Side-chain replacements in a minibinder against hemerythrin

The target is a hemerythrin from a Clostridiaceae bacterium: MECISKDLRKEHDAILFGLTILEHLAELVRAESGYDVDDLKGMVDFFRYFADKCHHGKEEDILFPAMEIAGIPKVNGPIGVMLNEHEVGRKLIKGMDSAITGNEVDKEEFANAADLYVELLRSHISKENNVLFPMGDRRIPVSRQKELQEEFDKFEKEIMGEGKHEEVHSFIEDMEVKYLH

The starting binder has 73 residues: MTERERAIEAFVDARLPEYLELKRLARKNDGGPLTPEERARFEAAARRFFSQPLPEDLMDEVFDLFFARVDAQ

Structure prediction before any mutation:
């Protein structure tokens, strides 16, 4: 029987890989060479759409409510810590976006927000993988976990649509080839 | 007690008091605002609760014991 957190952990692997690419791009932006502005925008869209709207959306709308019903505290508790970090992450994504939307790229603003986002998300994913997800996997009843998996699948289809997963993975693969080799 | 069992106990002991403090603060005034002193206690407990990663091979046993103790409260 696979735990409810399995697919979210796989998504964390993709997000961590994207963070490695973003970290390198921040270095190139500070060096003012070796990057394509369209690739910066593509990376911001990856984090906004895949990491935030889809992945954190499933956590916020489906997983975390089920954990709270199972007795894991939300306000002033472990779930609240994660929700606050999601909100901080959203602001950092917005900061990166505004740095590349104007007439001139604000390279310092982009690179600083990117570095903070990388640091935040790496720590965040570690807390979820090593602490919060195992707690949810233990406390949410098995029958409920099966229902939640169906809700995840429906949420993904509604947010991502057909073919969008392949587009996201293809984009990240292209960024890997371009920037990490 | 084996070295594995000692490690499981140590991870539970490191996390259980912090979790219980977070639960206490979460229930105060039905999750209402914390005083500055209580906010500091929340932040310290949250930091310690989420501290160092647990080795993956111990994770199941640690959380089984952890929740057995939480439920015994």
């Amino acid at each position: 029987m696979e735990c409810i957190s399995k697919d979210l952990r796989k998504e964390h692997d993709a997000i961590l890989f994207g963070l490695t690419i973003l970290e390198h791009l921040a270095e190139l932006v500070r060096a003012e060479s070796g990057y394509d502005v369209d690739d910066l925008k593509g990376m911001v869209d990856f984090f906004r759409y895949f990491a935030d709207k889809c992945h954190h959306g499933k956590e916020e709308d489906i997983l975390f409510p089920a954990m709270e019903i199972a007795g894991i505290p939300k306000v002033n508790g472990p779930i609240g810590v994660m929700l606050n970090e999601h909100e901080v992450g959203r602001k950092l994504i917005k900061g990166m976006d505004s740095a590349i939307t104007g007439n001139e790229v604000d390279k310092e603003e982009f690179a600083n927000a990117a570095d903070l986002y990388v640091e935040l998300l790496r720590s965040h994913i570690s807390k979820e993988n090593n602490v919060l997800f195992p707690m949810g996997d233990r406390r949410i009843p098995v029958s409920r976990q099966k229902e939640l998996q169906e809700e995840f699948d429906k949420f993904e289809k509604e947010i991502m649509g057909e073919g969008k997963h392949e587009e996201v993975h293809s984009f990240i693969e292209d960024m890997e080839v371009k920037y990490l080799h | 007690m084996t070295e594995r069992e000692r490690a499981i106990e140590a991870f539970v002991d490191a996390r259980l008091p912090e979790y219980l403090e977070l639960k206490r603060l979460a229930r105060k005034n039905d999750g209402g605002p914390l005083t500055p002193e209580e906010r500091a206690r929340f932040e310290a407990a949250a930091r310690r609760f989420f501290s160092q990663p647990l080795p993956e091979d111990l994770m199941d046993e640690v959380f089984d014991l952890f929740f057995a103790r939480v439920d015994a409260q």

The binder's three helices and their loops cover a site that includes the target's loop at Pro73, Asn76 and Gly77, a nonpolar patch of Pro78, Val81, Met82, Val131, Pro134 and Met135, and the nearby Asn130, Arg138 and Arg139. All structures and binding effects here are computed, and none has been tested experimentally. Replacements are always in the binder, and each is made on the best design so far.

Compared with the starting design, the Phe67Tyr variant shows a large predicted loss of affinity. Phe67, in the third helix, rests against the target's Met135 and Arg139. Tyrosine's hydroxyl may be poorly accommodated there, but the variant has no reliable modelled pose to check this against.

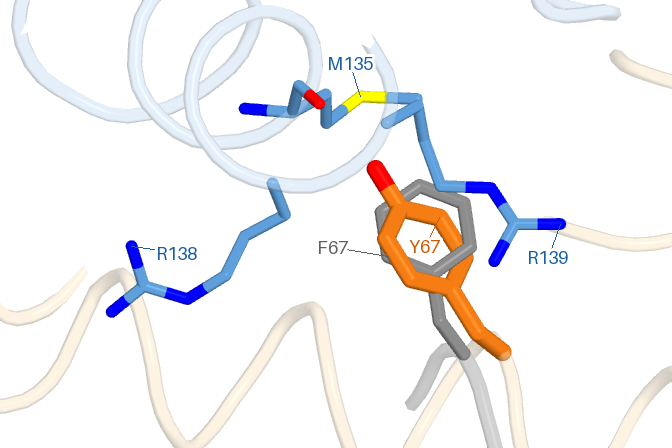
Phe67Tyr is laid onto the earlier pose by target Met135, Arg138 and Arg139, with the old side chain gray, the new one orange and target residues blue. Each close-up shows one of several predicted models, with close polar atoms joined by dashes; only those that persist from model to model count as bonds in the text.

Carrying Phe42Ile, the binder forms a much weaker predicted interaction. Phe42, in the second helix, covers the target's Asn76, Gly77 and Val81. No dependable pose emerges with isoleucine, which suggests that a shorter hydrophobic side chain cannot stand in for the flat ring.

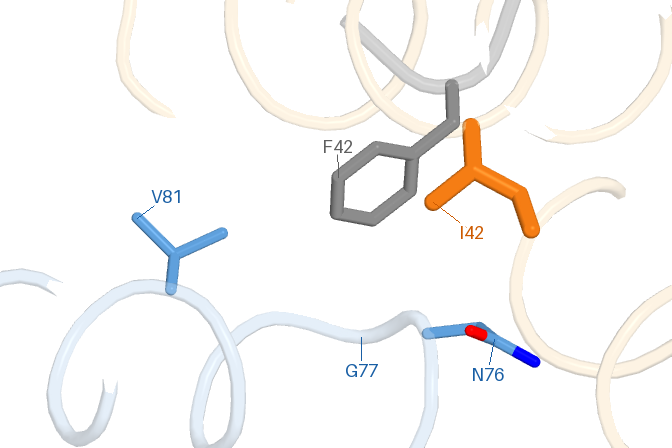
Phe42Ile is shown with target Asn76, Gly77 and Val81.

Phe50Asn is also predicted to bind far worse than the start. Phe50, in the same helix, nestles among the target's Pro78, Val81, Met82, Lys127 and Val131. The variant's placement is uncertain, but a polar group is probably a poor fit for these mostly greasy surroundings.

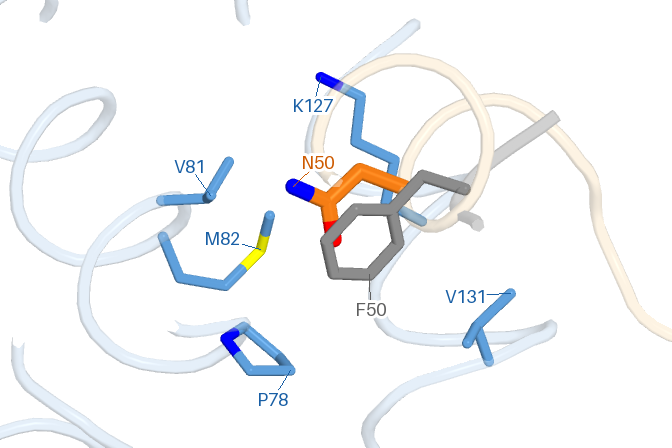
Phe50Asn is overlaid on the earlier pose among target Pro78, Val81, Met82, Lys127 and Val131.

With Phe66Ile, modelled binding is severely impaired, and no clear pose is found. Phe66, in the third helix, only grazes the target's Met135, so direct contact does not explain the loss. The ring might support the binder's own fold.

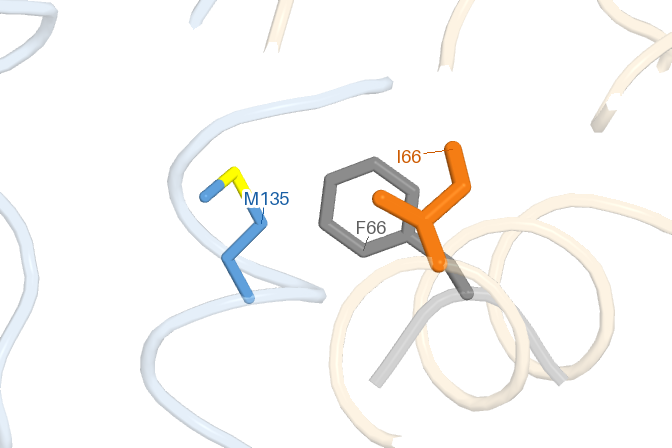
Phe66Ile is placed on the earlier pose near target Met135.

Asp64Trp shows a steep drop in predicted affinity. Asp64, also in the third helix, forms a salt bridge with the target's Arg138. Tryptophan removes the charge and adds bulk, and either could be why the variant finds no settled position.

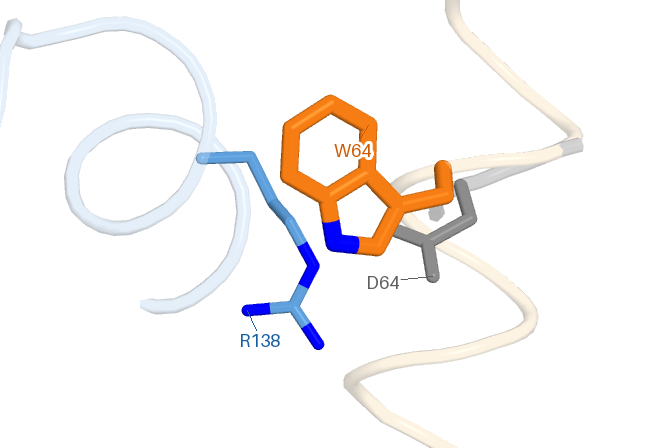
Asp64Trp is superimposed on the earlier pose beside target Arg138.

Carrying Met59Gln, the binder forms a much stronger predicted interaction than the start. Met59, in the third helix, lies against the target's Asn130 and Pro134, whereas glutamine hydrogen-bonds to Asn130. An amide with similar reach seems better suited to this polar edge of the site. This becomes the best design so far.

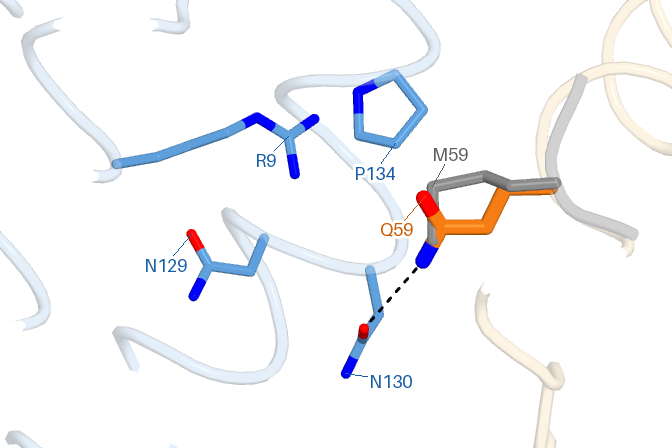
Met59Gln is shown with target Arg9, Asn129, Asn130 and Pro134.

Versus that design, Leu34Asn is predicted to bind worse, and it is dropped. Leu34, in the loop after the first helix, packs against the target's Asn76. Asparagine hydrogen-bonds to that residue instead, and the binder's Leu25 comes into contact with it too. Apparently a bond that must compete with water does not repay the lost leucine packing.

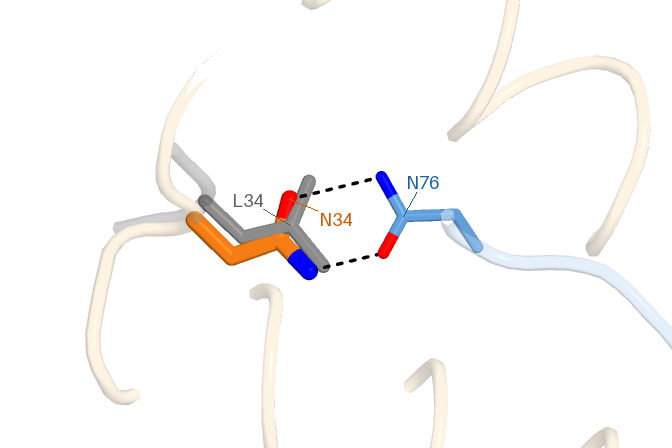
Leu34Asn is shown next to target Asn76.

With Phe67Trp, the binder is improved in modelled binding. Tryptophan keeps phenylalanine's contacts with the target's Met135, Arg138 and Arg139, reaches Ile72, and hydrogen-bonds to the Met135 backbone. Its ring NH can donate that bond from a different position than tyrosine's hydroxyl, which may explain their opposite outcomes. Elsewhere, the binder's Ala26 and Phe66 settle against the target's Asn76 and Met135, respectively, and Gln59 switches its hydrogen bond from the target's Asn130 to Arg9. The best design so far is now Met59Gln/Phe67Trp.

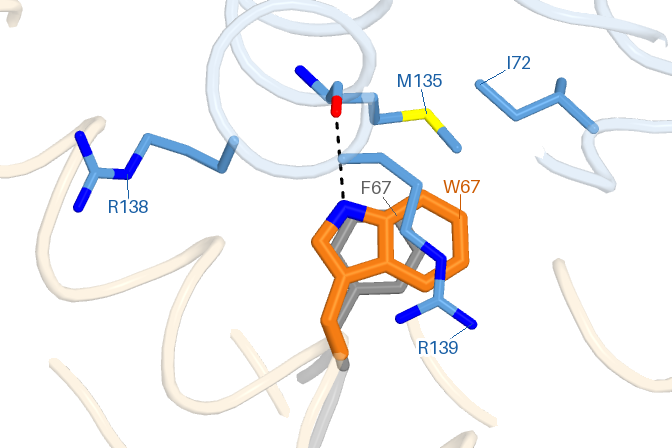
Phe67Trp is shown with target Ile72, Met135, Arg138 and Arg139.

Against this design, Pro53Lys shows a large loss of predicted affinity and gives no trustworthy pose. Pro53, in the loop after the second helix, has no consistent target contact at this stage, so contacts offer no explanation. Proline's rigidity may help shape the loop.

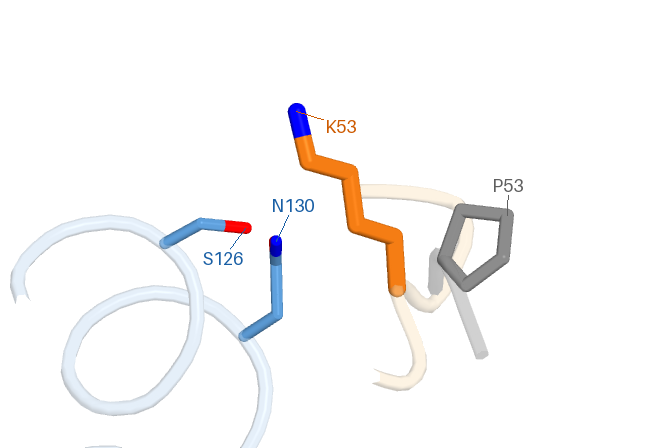
Pro53Lys is laid onto the earlier pose near target Ser126 and Asn130.

Carrying Leu22Met, the binder forms a predicted interaction that roughly matches that of the best design so far. Leu22, in the first helix, touches the target's Pro78, and methionine touches Gly77 as well. Either nonpolar side chain seems to serve, and leucine stays.

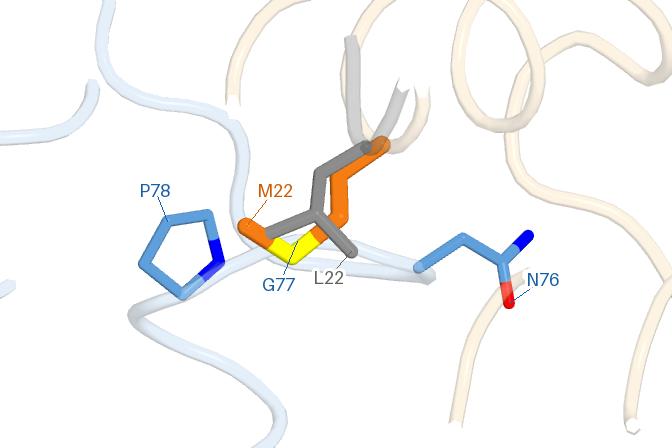
Leu22Met is shown with target Asn76, Gly77 and Pro78.

Phe42Ala is predicted to bind far worse. The ring lies against the target's Asn76 and Val81 in the current design, while alanine hardly reaches Asn76. The binder also loses Tyr19's contact with target Pro78, and both Ala26's packing and Gly32's backbone hydrogen bond with target Asn76. The ring appears to keep this whole side of the interface seated.

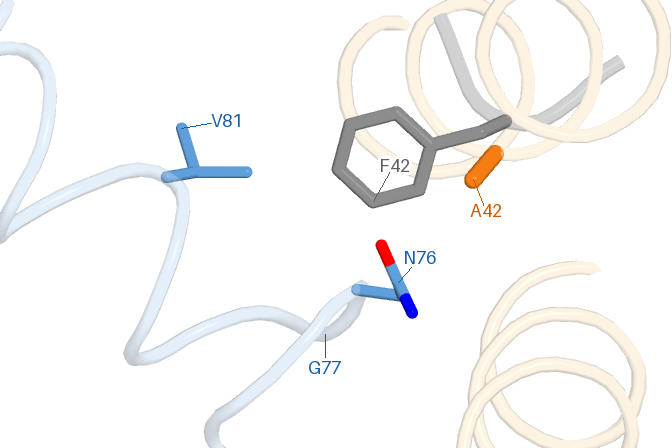
Phe42Ala is shown against target Asn76, Gly77 and Val81.

With Asp71Ser, modelled binding is badly impaired, leaving the pose unresolved. Asp71, near the end of the third helix, pairs with the target's Arg139. Neutral serine cannot form that salt bridge, which is the likely cost.

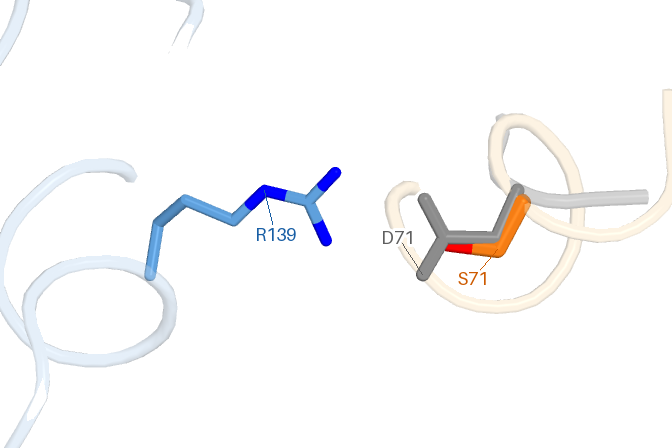
Asp71Ser is overlaid on the earlier pose beside target Arg139.

Phe50Tyr shows a sharp fall in predicted affinity, again without a credible pose. It keeps the ring that fits among the target's Pro78, Val81, Met82, Lys127 and Val131, and adds only a hydroxyl. Taken with Phe50Asn, this suggests that the pocket rejects polar groups.

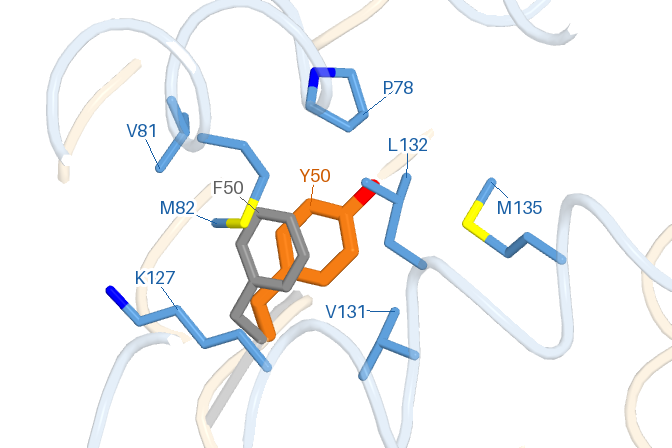
Phe50Tyr is placed on the earlier pose among target Pro78, Val81, Met82, Lys127, Val131, Leu132 and Met135.

Carrying Asp60Glu, the binder forms a far weaker predicted interaction and cannot be placed with confidence. Asp60, in the third helix, both packs against the target's Arg138 and forms a salt bridge with it. Glutamate preserves the charge, so its extra length may spoil the geometry.

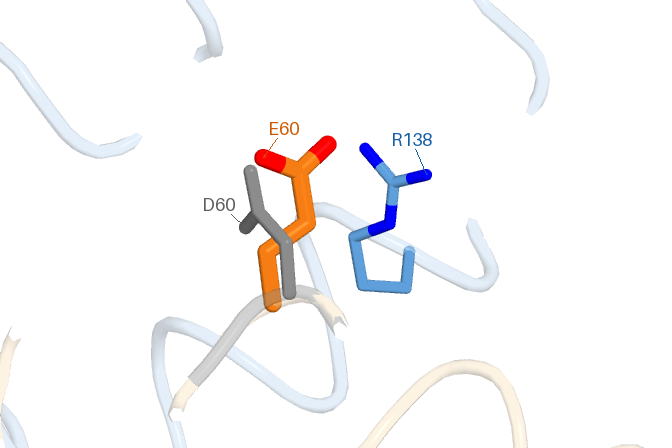
Asp60Glu is superimposed on the earlier pose by target Arg138.

Versus the best design so far, Leu54Val is predicted to bind better, and it is kept. Leu54, in the loop after the second helix, just brushes the target's Asn130. With valine, the two backbones form a hydrogen bond, while the binder's Pro53 regains its packing on Asn130 and Gln59 its hydrogen bond to it. The smaller, branched side chain probably lets the loop sit closer.

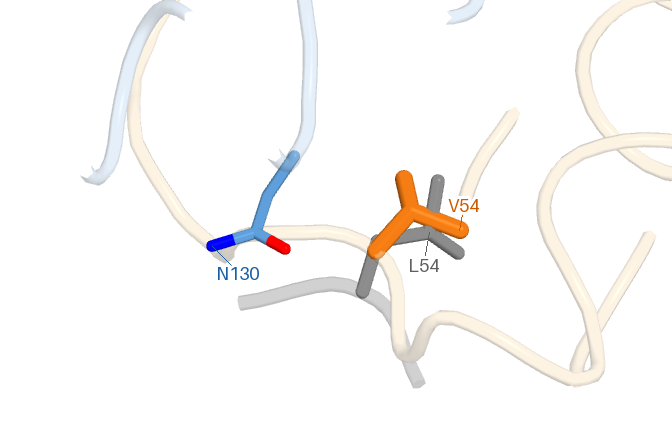
Leu54Val is shown next to target Asn130.

With Phe42Ala made on this updated design, the binder is again greatly impaired in predicted binding. The ring's coverage of the target's Asn76, Gly77 and Val81 shrinks to a faint touch on Asn76, and the same contacts of the binder's Tyr19, Ala26 and Gly32 disappear. Its Tyr19 and Lys23 now hydrogen-bond to the backbone of target Gly71, evidently without making up the difference.

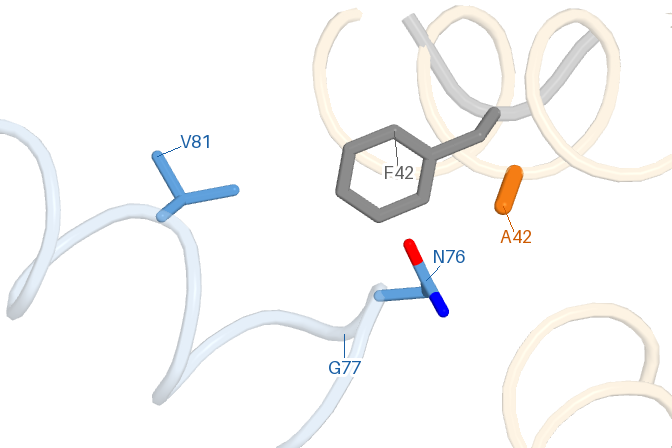
Phe42Ala is shown with target Asn76, Gly77 and Val81.

The best design overall is Leu54Val/Met59Gln/Phe67Trp. It has a confidently modelled interface and is predicted to bind far better than the start.

Its sequence is: MTERERAIEAFVDARLPEYLELKRLARKNDGGPLTPEERARFEAAARRFFSQPVPEDLQDEVFDLFWARVDAQ

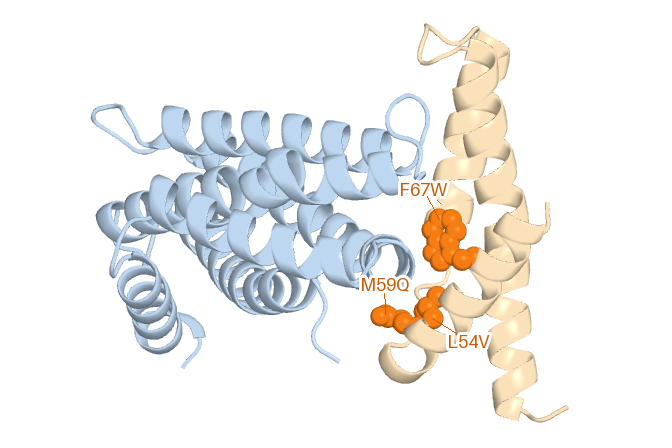
The final complex has the target in pale blue, the binder in pale orange and the side chains changed from the start as orange spheres.

For this target, the predictions favor phenylalanine at binder position 42, over the target's Asn76, Gly77 and Val81, and at 50, in the pocket between its Pro78 and Val131. Binder Tyr19, Phe49 and Phe63 also cover the nonpolar patch, though they were not varied. Position 67 does best with tryptophan, which both packs against target Met135 and bonds to its backbone. Near target Asn130, the preferred residues are glutamine at 59 and valine at 54. The target's arginines favor aspartates, at 60 and 64 for Arg138 and at 71 for Arg139. Position 34 prefers leucine to asparagine, while 22 accepts leucine or methionine.

The predictions argue against shrinking Phe42, adding polarity at 50, using tyrosine at 67, removing the charges at 64 or 71, or lengthening Asp60. They also favor keeping Pro53 and Phe66, despite how little either touched the target when it was replaced.